Side-chain swaps in a nanobody against a Rhizobium SH3b domain-containing protein

The target was an SH3b domain-containing protein from Rhizobium, or possibly one domain of it.

Target sequence: MKFRTKIQLTLLAGALATAGPIVGQAAATEYAKTDVVLRSGPSALFPAVGTVLAGSRVHMYGCTKQIRWCDVRVCGRRGWIPSGDVDIEYHRQRMPISTYVHVAEKPAIAVVSFDIDTYWSQNYSQLYFYDEIGNWRTIN

Starting nanobody, numbered sequentially along the chain: QVQLVESGGGLVQPGRSLRLSCAASGYTLSLYYSAWYRQAPGKQRELVASISRFGRIKYADSVKGRFTISRDNGKNTVYLQMNSLKPEDTAVYYCNVDFDLYWGQGTQVTVSS

This is the structural model for those sequences.
Amino acid sequence: MKFRTKIQLTLLAGALATAGPIVGQAAATEYAKTDVVLRSGPSALFPAVGTVLAGSRVHMYGCTKQIRWCDVRVCGRRGWIPSGDVDIEYHRQRMPISTYVHVAEKPAIAVVSFDIDTYWSQNYSQLYFYDEIGNWRTIN
Amino acid sequence: QVQLVESGGGLVQPGRSLRLSCAASGYTLSLYYSAWYRQAPGKQRELVASISRFGRIKYADSVKGRFTISRDNGKNTVYLQMNSLKPEDTAVYYCNVDFDLYWGQGTQVTVSS
């Protein structure tokens, strides 16, 4: 059974202020919908950096502006998967991102961009393709 | 559906040459990393040679100067030219594309007197 954290913000008008409200994220958890390739950037043409098994829990940092690719961490690896391969569990129901944004009280899908210099140096400096980052810049 | 089909293996005498081919379908090789790996009985699979999307080539130290990797984009095929073969080169040779993602079934190379 997954633990759910209730978000509460309480400020009472006309009373002495007490300890602030407990603020947490909405109780949503992200999973891989299918077996999916973890990419080193937001396109299927970027080098693969692993495979994520269907049903694996992922930590989603956000998605590109058009919500086509999502930046995730899974088992200590960082990378990108297509948004269509992400399920969100919200209130004990798994659903696509597209459904989640309609049913969640405060749906927040962070918009992230991809800066190859920062992203690759932080995550992939020891991988075979890192030496070619200059070539990858000219394509992007 | 991506398929990688290796060919060109066989039994040869030491000092002879073989050329391995890996023909791809369902995947454009020029857009991706391609490599040859080998696995001898009782040993772990090891990188032999690789060619990046941008044409950067790497070899294992044990094969430098004897083996040559190349790619023919028109035939969507990657090759391994193996010269001056030694008994230590005996292994199953595997084609690999997009790093760890796609693998062929392997082709046996046996170098024996």
């Amino acid at each position: 059974m997954k633990f759910r954290t209730k978000i509460q913000l309480t400020l009472l008008a006309g009373a002495l202020a007490t300890a602030g409200p407990i603020v947490g994220q909405a109780a949503a958890t992200e999973y891989a919908k299918t077996d999916v390739v973890l990419r080193s950037g937001p396109s299927a043409l970027f080098p693969a950096v692993g495979t994520v098994l269907a049903g694996s829990r992922v930590h989603m940092y956000g998605c590109t502006k058009q919500i086509r690719w999502c930046d995730v961490r899974v088992c200590g690896r960082r990378g990108w998967i297509p948004s269509g391969d992400v399920d969100i569990e919200y209130h004990r129901q798994r659903m696509p991102i597209s459904t989640y944004v309609h049913v969640a009280e405060k749906p927040a899908i962070a918009v992230v961009s991809f800066d190859i210099d920062t992203y690759w140096s932080q995550n992939y400096s020891q991988l075979y393709f890192y030496d070619e980052i200059g070539n990858w810049r000219t394509i992007n | 559906q991506v398929q990688l089909v290796e060919s060109g293996g066989g039994l040869v005498q030491p000092g002879r040459s073989l050329r391995l081919s890996c023909a791809a379908s369902g995947y454009t090789l020029s857009l991706y990393y391609s490599a040859w790996y080998r696995q001898a009985p009782g040993k772990q699979r090891e990188l032999v040679a690789s060619i990046s999307r941008f044409g950067r080539i790497k070899y294992a130290d044990s094969v430098k100067g004897r083996f040559t990797i190349s790619r023919d984009n028109g035939k969507n095929t990657v090759y391994l030219q193996m010269n001056s073969l030694k008994p230590e080169d005996t292994a199953v040779y595997y084609c690999n594309v997009d790093f760890d993602l796609y693998w062929g079934q392997g082709t046996q190379v046996t170098v024996s007197s």

Nothing here rests on a binding measurement, as every structure and outcome was predicted.

The Y32F mutant was predicted to leave binding essentially unchanged. In CDR1, tyrosine and phenylalanine both rested against target L45, suggesting that the hydroxyl added little to this nonpolar contact. The starting design remained the current lead.

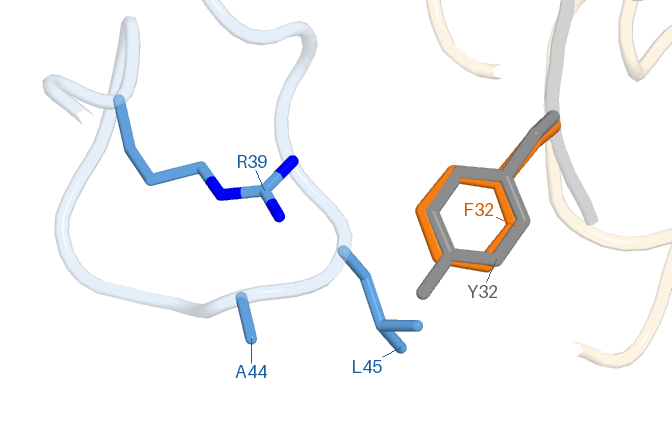
Y32F near target R39, A44 and L45, with the old side chain gray, the new one orange and target residues blue. Dashes in these pictures mark polar contacts in a single prediction; the text counts only contacts that most of the models share.

Y32F+D100N+Y102H gave a predicted gain and became the current lead. F32 kept its contact with target L45, while CDR3 positions 100 and 102 had no lasting target contact before or after. Since Y32F alone had been neutral, the CDR3 swaps probably contributed, but they were not separated and the contacts did not explain the gain.

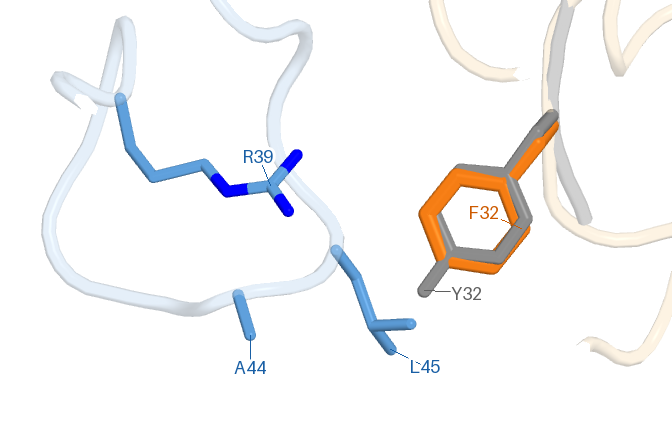
The Y32F swap of the triple mutant, with target R39, A44 and L45.

L101F was computed to be unfavorable and was dropped. Both side chains at this CDR3 position touched V37 on a target strand, so no contact was obviously lost. The larger, more rigid ring may have fitted there less well than leucine.

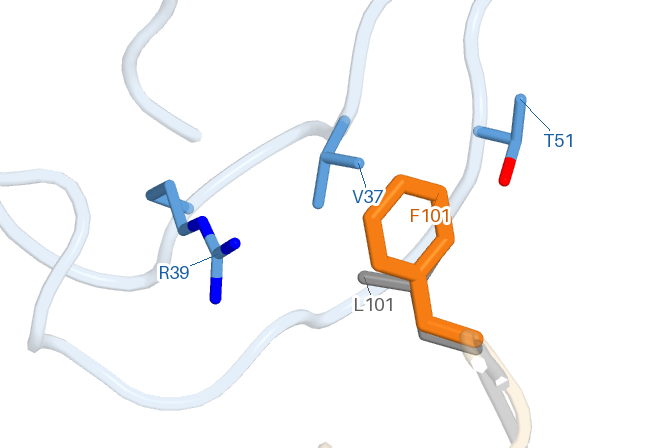
L101F beside target V37, R39 and T51.

R53M, in CDR2, was predicted to diminish binding sharply and was not kept. Methionine lay against the helical target residue W136, just as arginine had. Nonpolar contact alone therefore seemed insufficient. Arginine's flat, charged tip can interact favorably with a tryptophan ring, and methionine could only partly have replaced it.

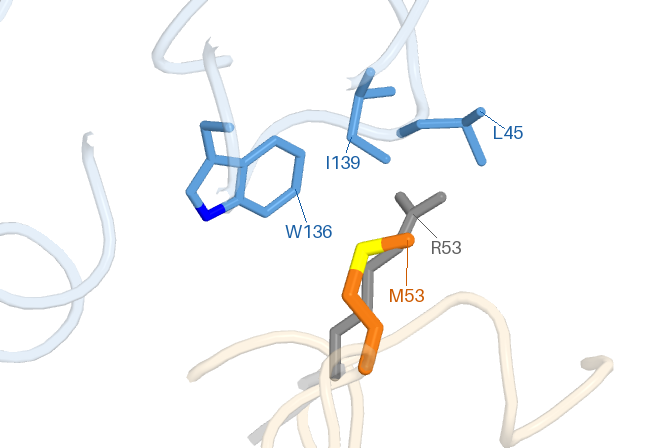
R53M with target L45, W136 and I139.

The F32K mutant was expected to be a weaker binder than the current lead, which was retained. Lysine gained a hydrogen bond to the backbone of target A44, but gave up the packing on L45 and brought a positive charge close to target R39. Repulsion and lost packing probably outweighed the new bond.

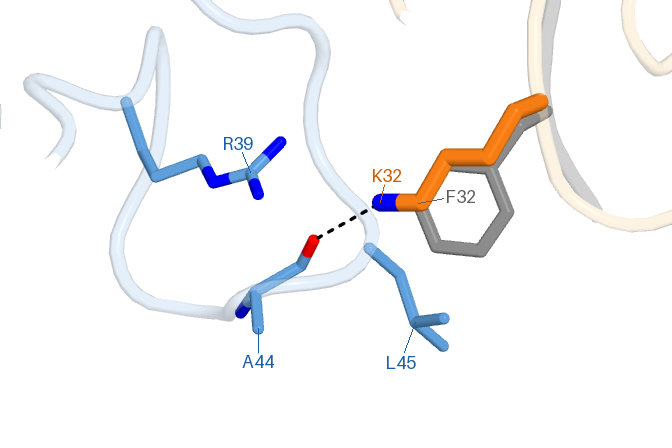
F32K among target R39, A44 and L45.

S52R+F54Q+L101I produced a large predicted loss and was discarded. In the current lead, S52 hydrogen-bonded to target E132, F54 lay across target E132, N135, W136 and I139, and L101 met target V37. The mutant could not be placed reliably, so its contacts were unknown. Crowding at 52 and loss of the ring at 54 were plausible causes, though no single swap could be blamed.

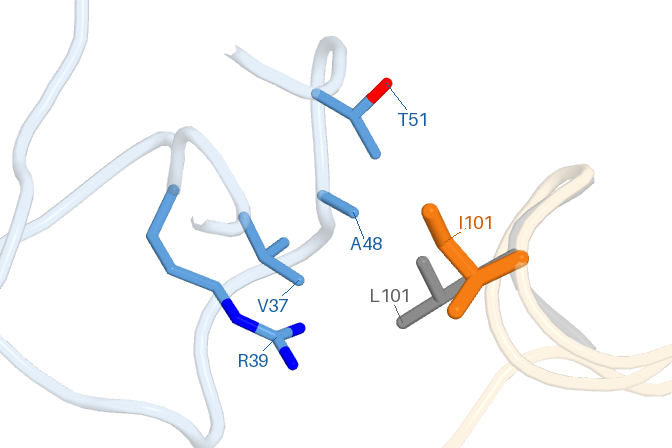
L101I with target V37, R39, A48 and T51, the mutant being laid onto the earlier design's pose.

Y33F+F54M+R56L was computed to be strongly unfavorable and was also set aside. Y33 had packed against target Y128, F54 had covered the target helix, and R56 had touched target E132 while hydrogen-bonding to N135 and the backbone of D131. No trustworthy binding mode emerged. The swaps removed an aromatic ring and polar groups together, leaving their separate effects unresolved.

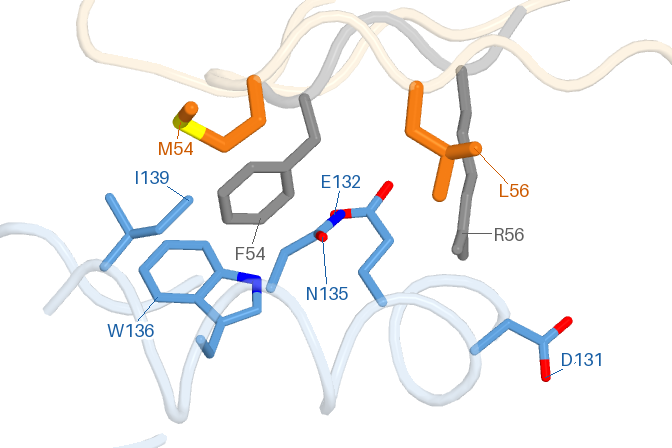
F54M and R56L with target D131, E132, N135, W136 and I139.

For Y27T, no appreciable change in binding was predicted, and the current lead stood. This CDR1 tyrosine only grazed target R39, and threonine made no persistent contact, so there was apparently little to lose in this background.

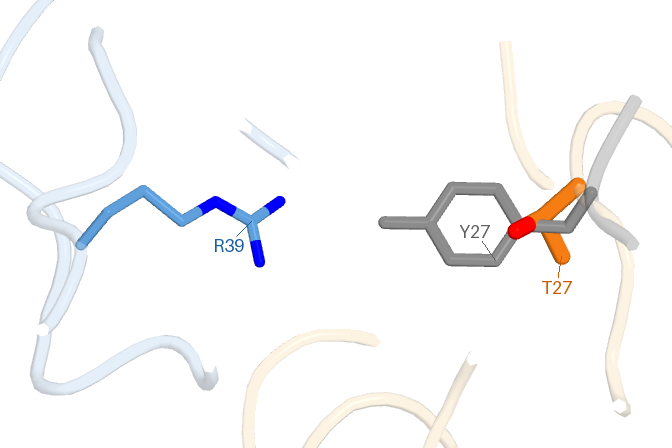
Y27T next to target R39.

The S52A+D98R+F99Y mutant was expected to be a much weaker binder and was not pursued. Its position on the target was uncertain. Alanine could not form the hydrogen bond from S52 to target E132, and F99Y altered a ring that had packed on target Y128. D98R reversed the charge of a CDR3 residue that had formed a salt bridge with target R39. Repulsion there was a likely contributor, but was not tested alone.

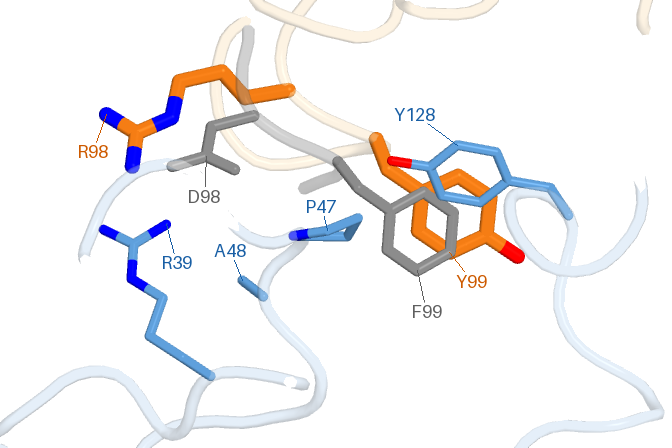
D98R and F99Y with target R39, P47, A48 and Y128.

S52H brought a large predicted loss by itself and was rejected. Serine had hydrogen-bonded to target E132, whereas the mutant had no dependable pose. Histidine can also donate a hydrogen bond, so its bulk or geometry was the more likely problem.

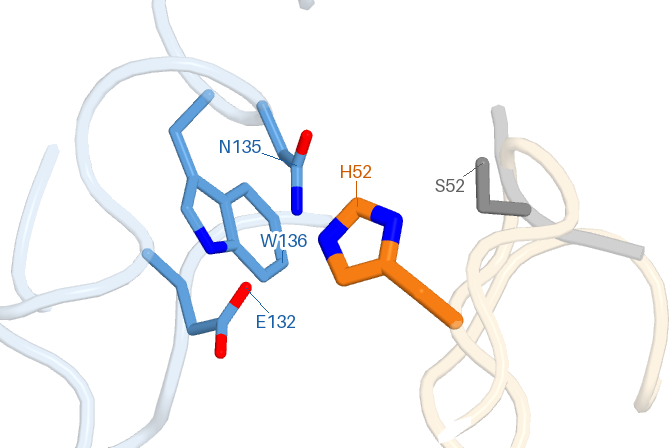
S52H near target E132, N135 and W136.

R56N was computed to be about neutral and did not displace the current lead. Arginine's hydrogen bonds to target N135 and the D131 backbone, and its packing on E132, gave way to a hydrogen bond from asparagine to E132. A polar partner for this acidic loop thus seemed sufficient, even without a positive charge.

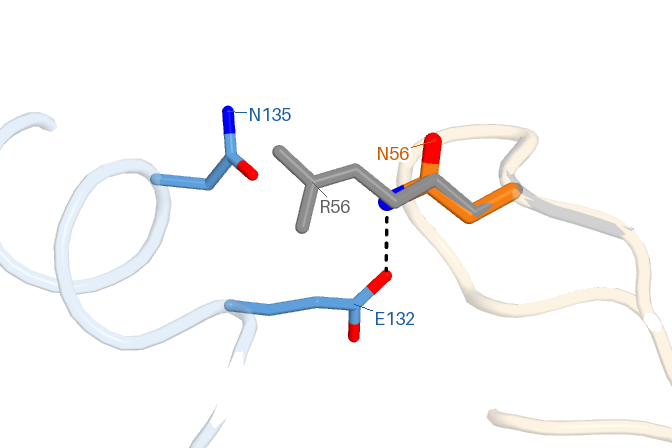
R56N with target E132 and N135, the old binder being laid onto the new pose.

Y33H was predicted to boost binding, and this mutant became the current lead. Tyrosine had packed on target Y128, while the smaller histidine made no consistent contact. Elsewhere, binder K58 gained a salt bridge with target D131, and binder F99 exchanged its contact with target Y128 for P47 and F129. The benefit may have come from this resettling of the interface rather than from histidine's own interactions.

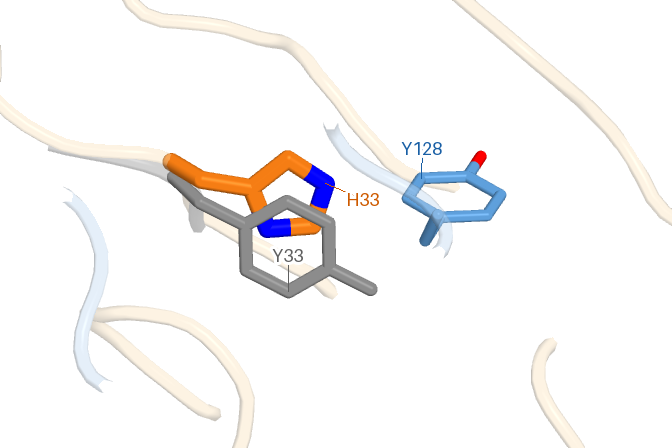
Y33H beside target Y128.

Y27D+F32V+F99Y was predicted to diminish binding greatly and was abandoned. Y27, which by now hydrogen-bonded to target R39, and F32, which packed on target L45, both lost their contacts when swapped. Binder F54 also lost contact with target E132, and binder D98 lost a hydrogen bond to the backbone of target A48. Y99 kept target P47 and F129 and added Y128 and W136, but this wider contact evidently did not make up for the rest. The share of each swap was unknown.

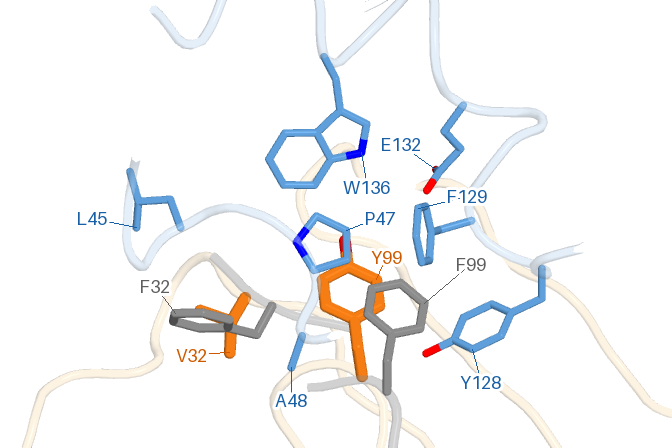
F99Y and F32V with target L45, P47, A48, Y128, F129, E132 and W136.

The F54N mutant was expected to be a far weaker binder, and the current lead was kept. Phenylalanine had spanned target E132, N135, W136 and I139, and with asparagine no convincing pose was found. A small polar amide probably could not cover the nonpolar surface of W136 and I139. This fitted the predicted losses of the combinations containing F54Q or F54M.

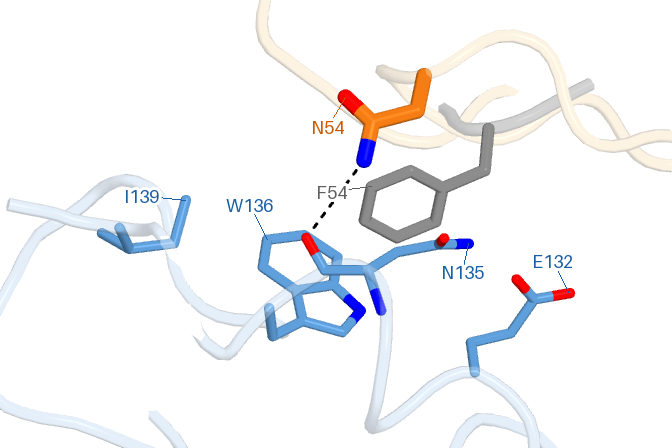
F54N against target E132, N135, W136 and I139.

F99G was computed to be favorable and was carried forward. The ring's contacts with target P47 and F129 disappeared, and the glycine backbone formed a hydrogen bond to target Y128. Removing the side chain may have let CDR3 bend or approach closely enough to make that bond.

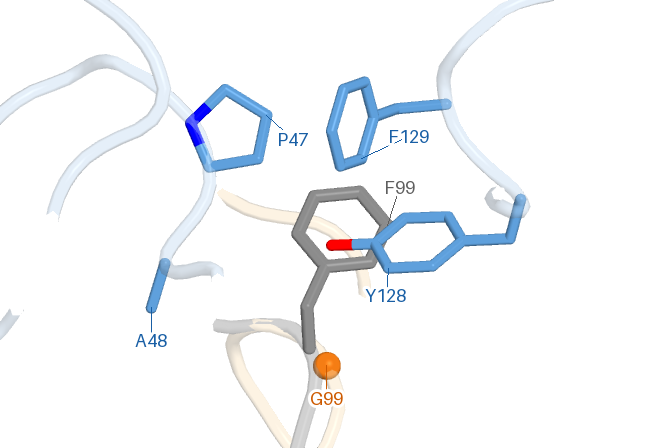
F99G with target P47, A48, Y128 and F129.

The best design overall was therefore Y32F+Y33H+F99G+D100N+Y102H, expected to be a much stronger binder than the starting nanobody. In its confidently modelled interface, binder H33 touched target Y128, and binder L101 reached target A48 as well as V37.

Final sequence: QVQLVESGGGLVQPGRSLRLSCAASGYTLSLFHSAWYRQAPGKQRELVASISRFGRIKYADSVKGRFTISRDNGKNTVYLQMNSLKPEDTAVYYCNVDGNLHWGQGTQVTVSS

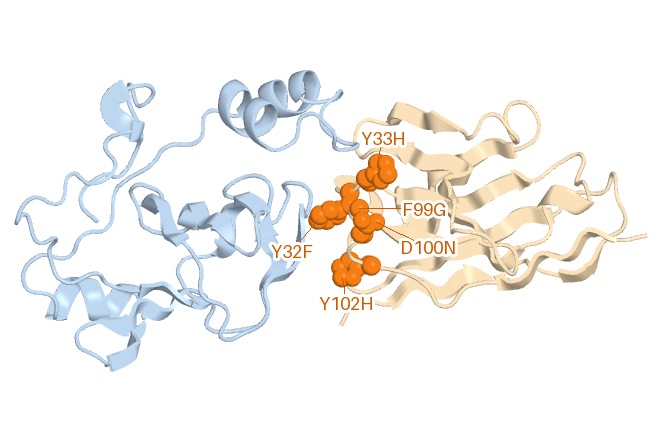
The final complex, with the target pale blue, the binder pale orange and side chains differing from the start as orange spheres.

Taken together, the predictions favored a CDR2 with phenylalanine at 54 to cover the target helix, arginine at 53 against target W136, and a small hydrogen-bonding serine at 52 facing target E132. Position 56 accepted arginine or asparagine, while K58 paired with target D131. In CDR1, L31 and an aromatic residue at 32 covered target L45. Target R39 was met by acidic D98 and by Y27, although the latter had been replaceable in an earlier background. Near target Y128, smaller residues were preferred, histidine at 33 and glycine at 99, and leucine suited 101. N100 and H102 were favored only as part of a combination. The predictions argued against positive charge near target R39, bulk at 52, methionine at 53, a small polar residue at 54 and a phenyl ring at 101.